# Antibody variants against 5-hydroxyisourate hydrolase

The target, bacterial 5-hydroxyisourate hydrolase: MTHLTTHVLDSVCGEPAAGIAVTLAAAATPLAHGATDSDGRLALGPDRLEPGEYSLTFRTGDYFAARGTASFHPSVTVTFTVDDSGRHLHVPLLLSPFAYSTYRGS

The starting antibody Fv, with its heavy chain (HC) and light chain (LC) each numbered sequentially: VH: QVQLQQSGPRLVRPSQTLSLTCAISGDSIKKFMNAWSWIRQSPSRGLEWLGRTFFASLPYNDYAVSVKSRITVNPDTSRNQFTLQLNSVTPEDTALYYCARHSIIKEDFDIWGQGTLVTVSS VL: QSALTQPASVSGSPGQSITISCTGTSSDIGAYGYVSWYQQHPDKAPKVLLYEVSKRPSGVSSRFSGSKSGNTASLTISGLQAEDQADYHCSSLWSDTGRVFGGGTKLTVL

Structure prediction before any mutation:
Amino acid sequence: MTHLTTHVLDSVCGEPAAGIAVTLAAAATPLAHGATDSDGRLALGPDRLEPGEYSLTFRTGDYFAARGTASFHPSVTVTFTVDDSGRHLHVPLLLSPFAYSTYRGS
Amino acid sequence: QVQLQQSGPRLVRPSQTLSLTCAISGDSIKKFMNAWSWIRQSPSRGLEWLGRTFFASLPYNDYAVSVKSRITVNPDTSRNQFTLQLNSVTPEDTALYYCARHSIIKEDFDIWGQGTLVTVSS
Amino acid sequence: QSALTQPASVSGSPGQSITISCTGTSSDIGAYGYVSWYQQHPDKAPKVLLYEVSKRPSGVSSRFSGSKSGNTASLTISGLQAEDQADYHCSSLWSDTGRVFGGGTKLTVL
Repeated sequence: MTHLTTHVLDSVCGEPAAGIAVTLAAAATPLAHGATDSDGRLALGPDRLEPGEYSLTFRTGDYFAARGTASFHPSVTVTFTVDDSGRHLHVPLLLSPFAYSTYRGS
Repeated sequence: QVQLQQSGPRLVRPSQTLSLTCAISGDSIKKFMNAWSWIRQSPSRGLEWLGRTFFASLPYNDYAVSVKSRITVNPDTSRNQFTLQLNSVTPEDTALYYCARHSIIKEDFDIWGQGTLVTVSS
Repeated sequence: QSALTQPASVSGSPGQSITISCTGTSSDIGAYGYVSWYQQHPDKAPKVLLYEVSKRPSGVSSRFSGSKSGNTASLTISGLQAEDQADYHCSSLWSDTGRVFGGGTKLTVL
């Protein structure tokens, strides 16, 4: 089971945001790359991440550009901590053209 | 208990390729979050990071700008080792070469090989 | 690309504290919290003393401590001992792809 998952929802149309490129990194080192599926979901990286600080970068500007929608953020980067519990992490993104929200999911 | 053992020739002629090998015991070259670096040391430049190889979702390499046009670091997963190739060497490449385990999370070099003094001369 | 600046040498007497500086730029030490310190005895490979500015690996004495302010990191050795006589190197992440070292500091215990 992959340690890290995300889910991107397009809050303007109320639908999953498919095809968003996402990169997992630690410090300056890219670790994994993928794109959200038709349900706006992505499981990224190994089954177990070492404790530490990581980031997810979502190429959200390309998503809106492909749909002809003006947007403010060319990308969104979410920095988060992995603790030593080994528990699954869900880091979702609620996306609008000029705003976003993220939270620790379950 | 993790050990890095270096091997390779100690004398290389100018314009040739410097080639060194680092064998890993007690750890796997494919272990996620570990990278495998080459670092050299000379009196004039001190310690100098040259490049690394690592396995994340895909194999990756990063190289120092100063040597990027001449360097290749290759993993060999079947032998649990990695190599340095530095092309077109000059006497300025004379140095003590180390391989090291490079923690991606900590950004430190926590396990070092024994060092190989490579002399580049005609 | 650019080396970090360390004093070429420092000295101290047994029992004293000494501090070794490592000065970089806003592109390395100033940008990242990834400073590490290495001790190197003659004819030996470097050994990590500190990582992430101030964290000690298991087995490293609490006499070694680290800090950072702006573009300068510092290693402090308290209760100086004869076996602390060695070369000391700092290192930092530089940009997304580079790592840089300081020029090294020779510590003499008098």

Every structure and effect described here is a computer prediction, with no laboratory measurement behind it.

## 1. HC F32W and HC I104V

What happens when HC F32W enlarges a ring in CDR-H1 while HC I104V shortens a side chain in CDR-H3? The modelled interaction gets stronger, and this variant becomes the incumbent, the design to beat.

HC F32 lies against target L31 and P46, whereas tryptophan covers G45 and P46. Valine keeps isoleucine's contact with target T29 but gives up L31. The broader ring may suit the target's glycine-proline loop, though this variant cannot separate the two substitutions.

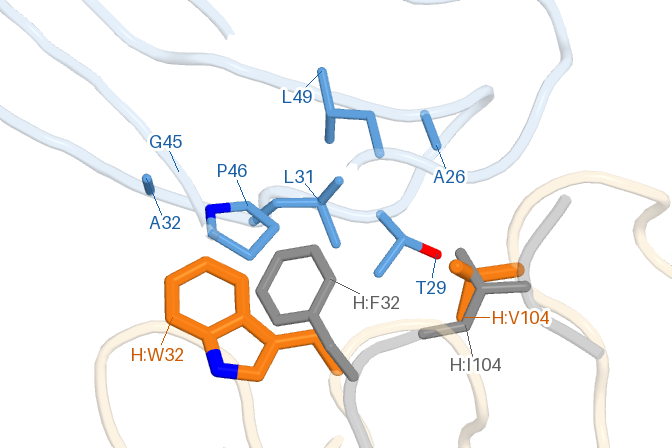
HC F32W and HC I104V near target T29, L31, G45 and P46, with old side chains gray, new ones orange and target residues blue. Dashes in these pictures mark polar contacts in a single prediction; the text goes by what most predictions agree on, which may be fewer bonds.

## 2. HC W32Y

How does another aromatic residue fare, with HC W32Y? The predicted effect is negative, so tryptophan stays.

Tyrosine touches target L31 and P46 and forms a hydrogen bond to the L31 backbone, but the G45 contact disappears and the antibody shifts on the target. The new bond apparently does not make up for tryptophan's fit.

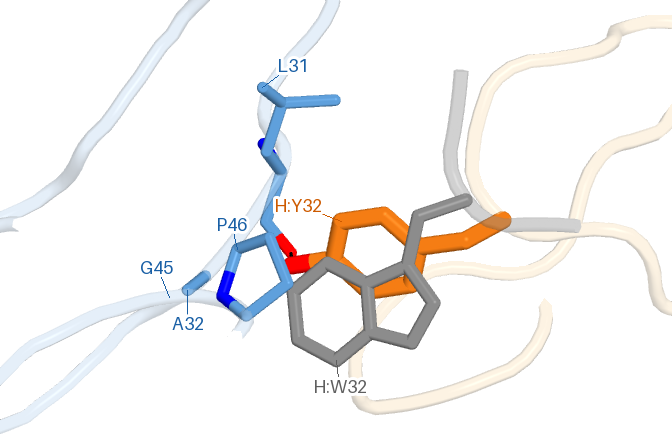
HC W32Y beside target L31, G45 and P46.

## 3. HC I105Y and LC Y34V

What if CDR-H3 gains a ring through HC I105Y while CDR-L1 gives one up through LC Y34V? The modelled interaction becomes far weaker, and neither substitution is kept.

In the incumbent, HC I105 rests on target A26 and Y54, and LC Y34 on target A27. The variant cannot be placed reliably on the target, so its contacts offer no explanation.

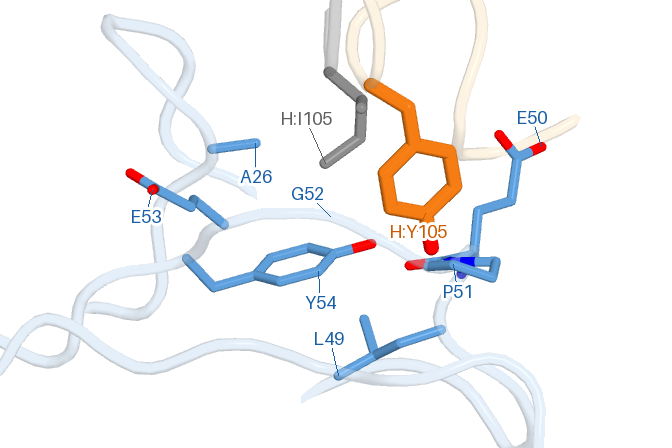
HC I105Y near target A26 and Y54, with the variant overlaid on the incumbent's pose.

## 4. HC V104Y and LC R99T

What comes of pairing HC V104Y with LC R99T in CDR-L3? The predicted effect is strongly negative, and the incumbent stands.

HC V104 sits against target T29, while LC R99 only grazes target A28 and T29. Tyrosine may be too bulky here, but the variant's arrangement is uncertain, and losing the arginine could also matter.

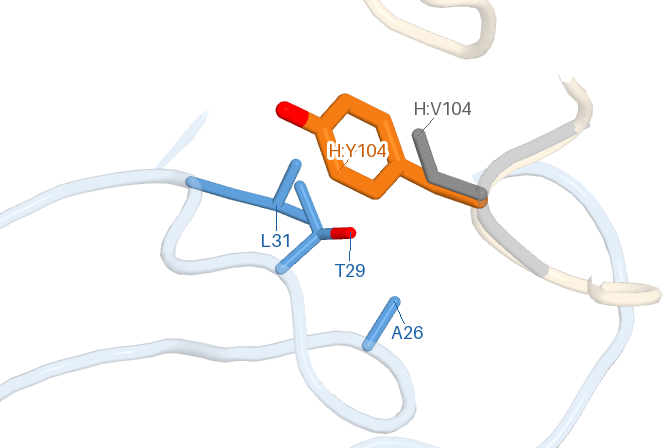
HC V104Y superimposed on the incumbent's pose, near target A26, T29 and L31.

## 5. HC I105Y

What does HC I105Y do alone? It makes the modelled interaction much weaker, so isoleucine remains.

No dependable structure shows what replaces the contacts with target A26 and Y54, though a long, rigid ring plausibly fails to fit. This substitution is enough for a large loss, which leaves the role of LC Y34V in variant 3 unknown.

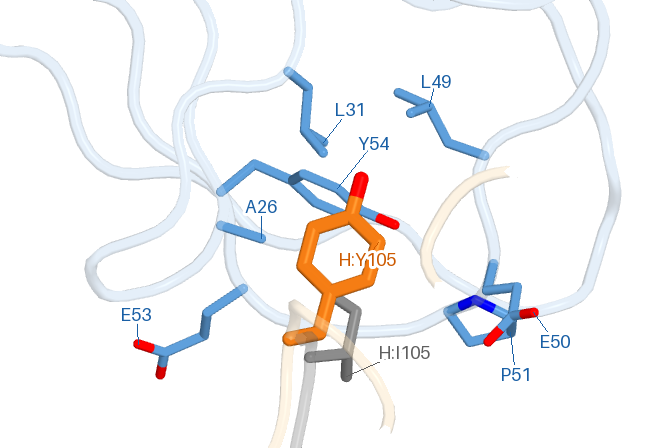
HC I105Y mapped onto the incumbent's pose, among target A26, E50 and Y54.

## 6. LC Y34P

How does the light chain respond to LC Y34P? The predicted effect is sharply negative, and tyrosine is retained.

Proline removes the aromatic ring that meets target A27 and also restricts the backbone. Either change could be responsible, since the modelled complex is too uncertain to interpret.

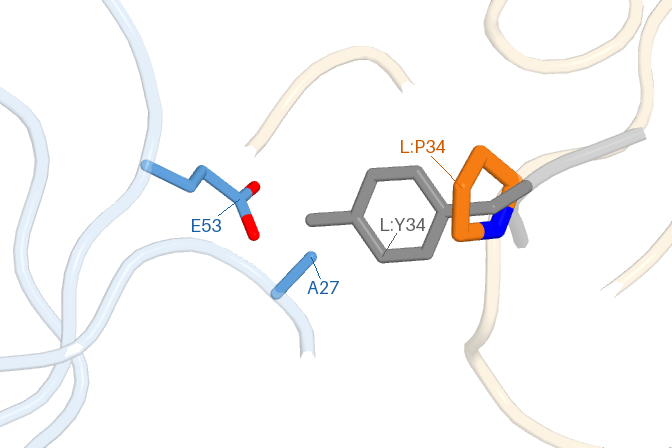
LC Y34P laid over the incumbent's pose, near target A27 and E53.

## 7. HC M33F

What if HC M33F replaces a flexible CDR-H1 side chain with a ring? The modelled interaction strengthens, making this the incumbent.

Phenylalanine keeps methionine's contacts with target L31, E50 and Y54 and adds P46 and L49. It seems to fill this largely hydrophobic patch between strand and loop residues more completely.

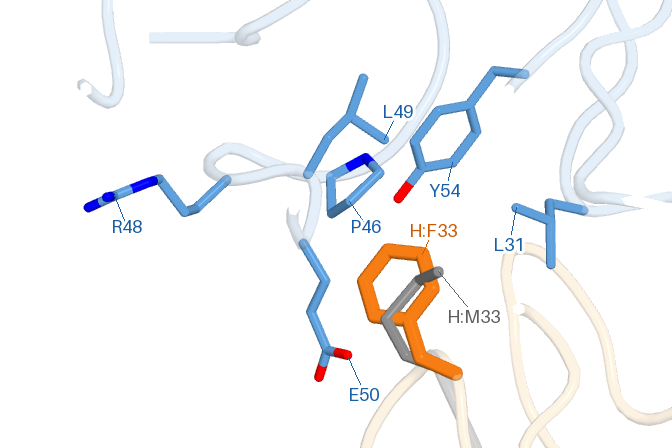
HC M33F among target L31, P46, L49, E50 and Y54.

## 8. HC S57D

What does a negative charge do in CDR-H2, introduced by HC S57D? The predicted effect is positive, and the substitution is carried forward.

Both residues share a backbone-to-backbone hydrogen bond with target L31 and touch A32. Serine's second bond to L31 goes, but aspartate packs against that residue and hydrogen-bonds to both the backbone and side chain of target H33. HC Y60 also gains contact with target P30 and H33. The carboxylate probably helps by extending the polar network along this strand.

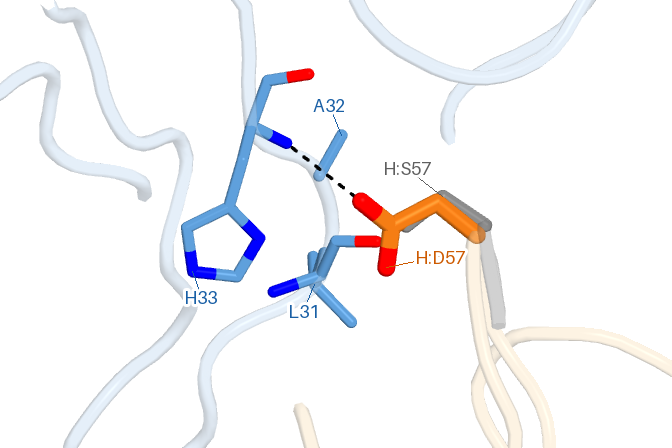
HC S57D alongside target L31, A32 and H33.

## 9. HC D57Y

And if that position takes a ring, with HC D57Y? The modelled interaction weakens greatly, so aspartate stays.

Tyrosine still lies against target L31 and A32, but the hydrogen bonds to L31 and H33 vanish. HC Y60 loses its hold on target H33 too. Packing alone appears to be a poor replacement for these bonds.

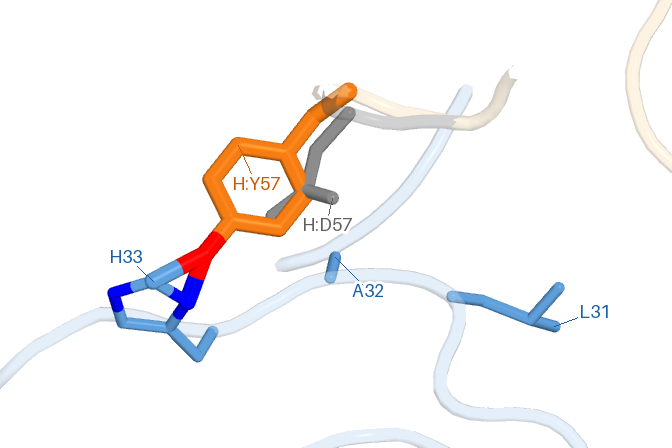
HC D57Y next to target L31, A32 and H33.

## 10. HC F33N

How does a small polar residue compare in CDR-H1, with HC F33N? The predicted effect is negative, and the incumbent is unchanged.

Asparagine touches and hydrogen-bonds to target E50 but leaves behind L31, P46, L49 and Y54. HC D57 also stops packing against target L31. The polar bond seems worth less than the lost hydrophobic cover.

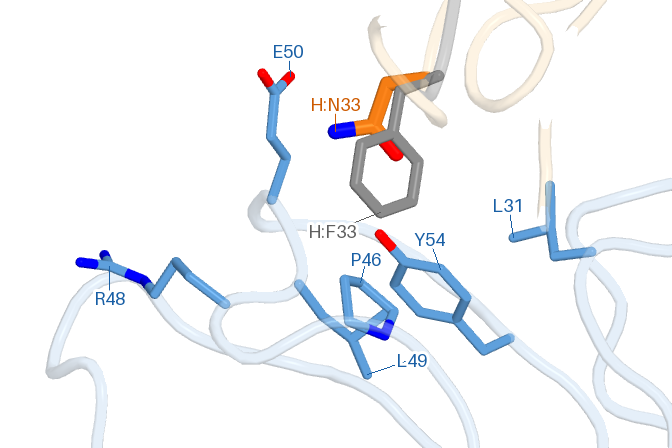
HC F33N near target L31, P46, E50 and Y54.

## 11. HC F33D and HC V104I

What follows when HC F33D accompanies HC V104I? The modelled interaction gets weaker, and both are set aside.

Of phenylalanine's partners, aspartate retains only target E50, whose like charge probably repels it. Isoleucine adds target L31 to its T29 contact, while HC W32 loses the L31 contact it makes in the incumbent. Chemistry points toward aspartate, but this pair alone cannot assign the loss.

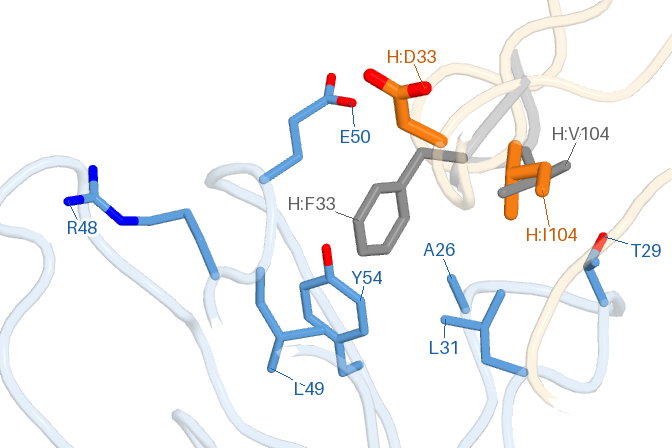
HC F33D and HC V104I with target T29, L31 and E50.

## 12. HC F33L

What about a hydrophobic residue without a ring, through HC F33L? The predicted effect is negative, so phenylalanine remains.

Leucine reaches target L31 and E50 but misses P46, L49 and Y54, and HC D57 again loses its packing against target L31. This suggests that size and shape count as well as hydrophobicity.

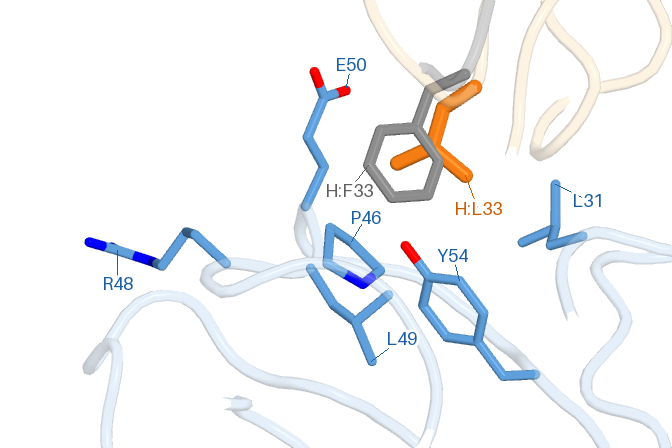
HC F33L amid target L31, P46, L49, E50 and Y54.

## 13. HC I105V and HC E107D

What happens when HC I105V and HC E107D each trim a carbon from CDR-H3? The modelled interaction stays about the same, and the incumbent keeps its place.

HC position 105 still meets target Y54, and HC position 107 still meets target A27, although LC L93 loses contact with target A28. Together, the shorter residues seem tolerable because they preserve both chemistry and partners.

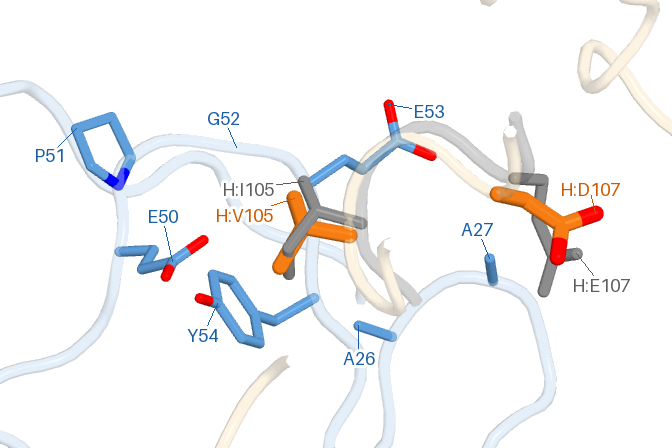
HC I105V and HC E107D near target A27 and Y54.

## 14. HC V104F

How does CDR-H3 take a large nonpolar ring, with HC V104F? The predicted effect is heavily negative, and valine is kept.

Phenylalanine reaches target L31 as well as T29, but HC Y60 comes away from target P30. The ring's bulk may disturb neighbouring packing, so an added contact need not mean a better fit.

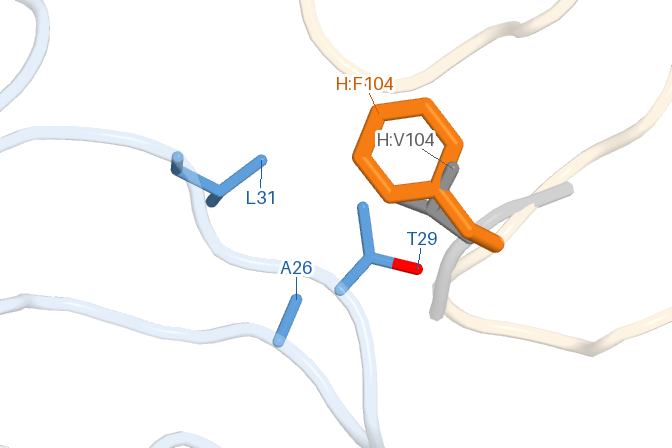
HC V104F beside target A26, T29 and L31.

## 15. HC W32N and HC F33Y

What if adjacent CDR-H1 residues change together, as HC W32N and HC F33Y? The modelled interaction is far weaker, and neither goes forward.

Where tryptophan spans target L31, A32, G45 and P46, asparagine merely brushes P46. Tyrosine keeps target L31 and E50 and hydrogen-bonds to the R48 backbone, but loses P46, L49 and Y54. Elsewhere, HC F54 gains target P30, and HC D57 no longer packs against target L31. Reduced hydrophobic cover is a likely cause, with each substitution's share unknown.

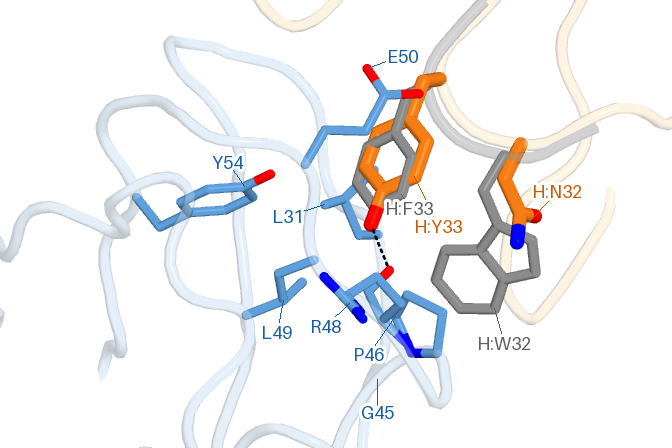
HC W32N and HC F33Y around target L31, P46, R48 and E50.

## 16. HC V104I

What does HC V104I do by itself? The predicted effect is roughly neutral, so the incumbent stays.

Isoleucine keeps target T29 and adds L31 without evident benefit. By inference, HC F32W probably drives the gain in variant 1, and HC F33D the loss in variant 11.

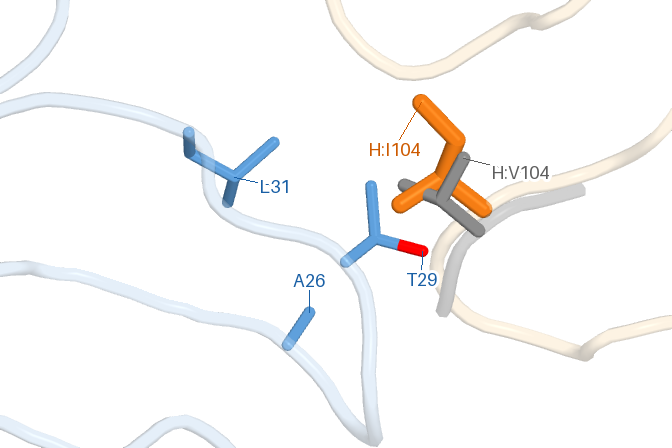
HC V104I close to target A26, T29 and L31.

## What the predictions favor

Variant 8 is the best overall. It carries HC F32W, M33F, S57D and I104V, and its modelled interaction is far stronger than the starting design's, with a confidently predicted interface.

Its sequence: VH: QVQLQQSGPRLVRPSQTLSLTCAISGDSIKKWFNAWSWIRQSPSRGLEWLGRTFFADLPYNDYAVSVKSRITVNPDTSRNQFTLQLNSVTPEDTALYYCARHSVIKEDFDIWGQGTLVTVSS VL: QSALTQPASVSGSPGQSITISCTGTSSDIGAYGYVSWYQQHPDKAPKVLLYEVSKRPSGVSSRFSGSKSGNTASLTISGLQAEDQADYHCSSLWSDTGRVFGGGTKLTVL

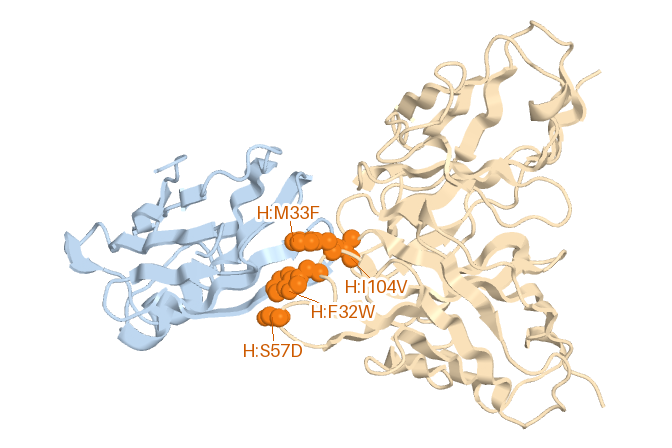
The whole final complex, with the target pale blue, the antibody pale orange and side chains that differ from the start as orange spheres.

The predictions favor tryptophan at HC 32 and phenylalanine at HC 33, together covering target L31, G45, P46, L49 and Y54. At HC 57 they favor aspartate, which bonds to the target L31 backbone and, alongside HC Y60, to target H33.

CDR-H3 appears to need compact, branched hydrophobic residues: valine or isoleucine at HC 104 against target T29, and isoleucine or perhaps valine at HC 105 against target Y54. LC Y34 is best retained against target A27. HC R52, F54 and A56 and LC L93 also touch the target, but their preferences are untested.

The predictions argue against aromatic rings at HC 57, 104 and 105, smaller or acidic residues at HC 33, tyrosine at HC 32 and proline at LC 34.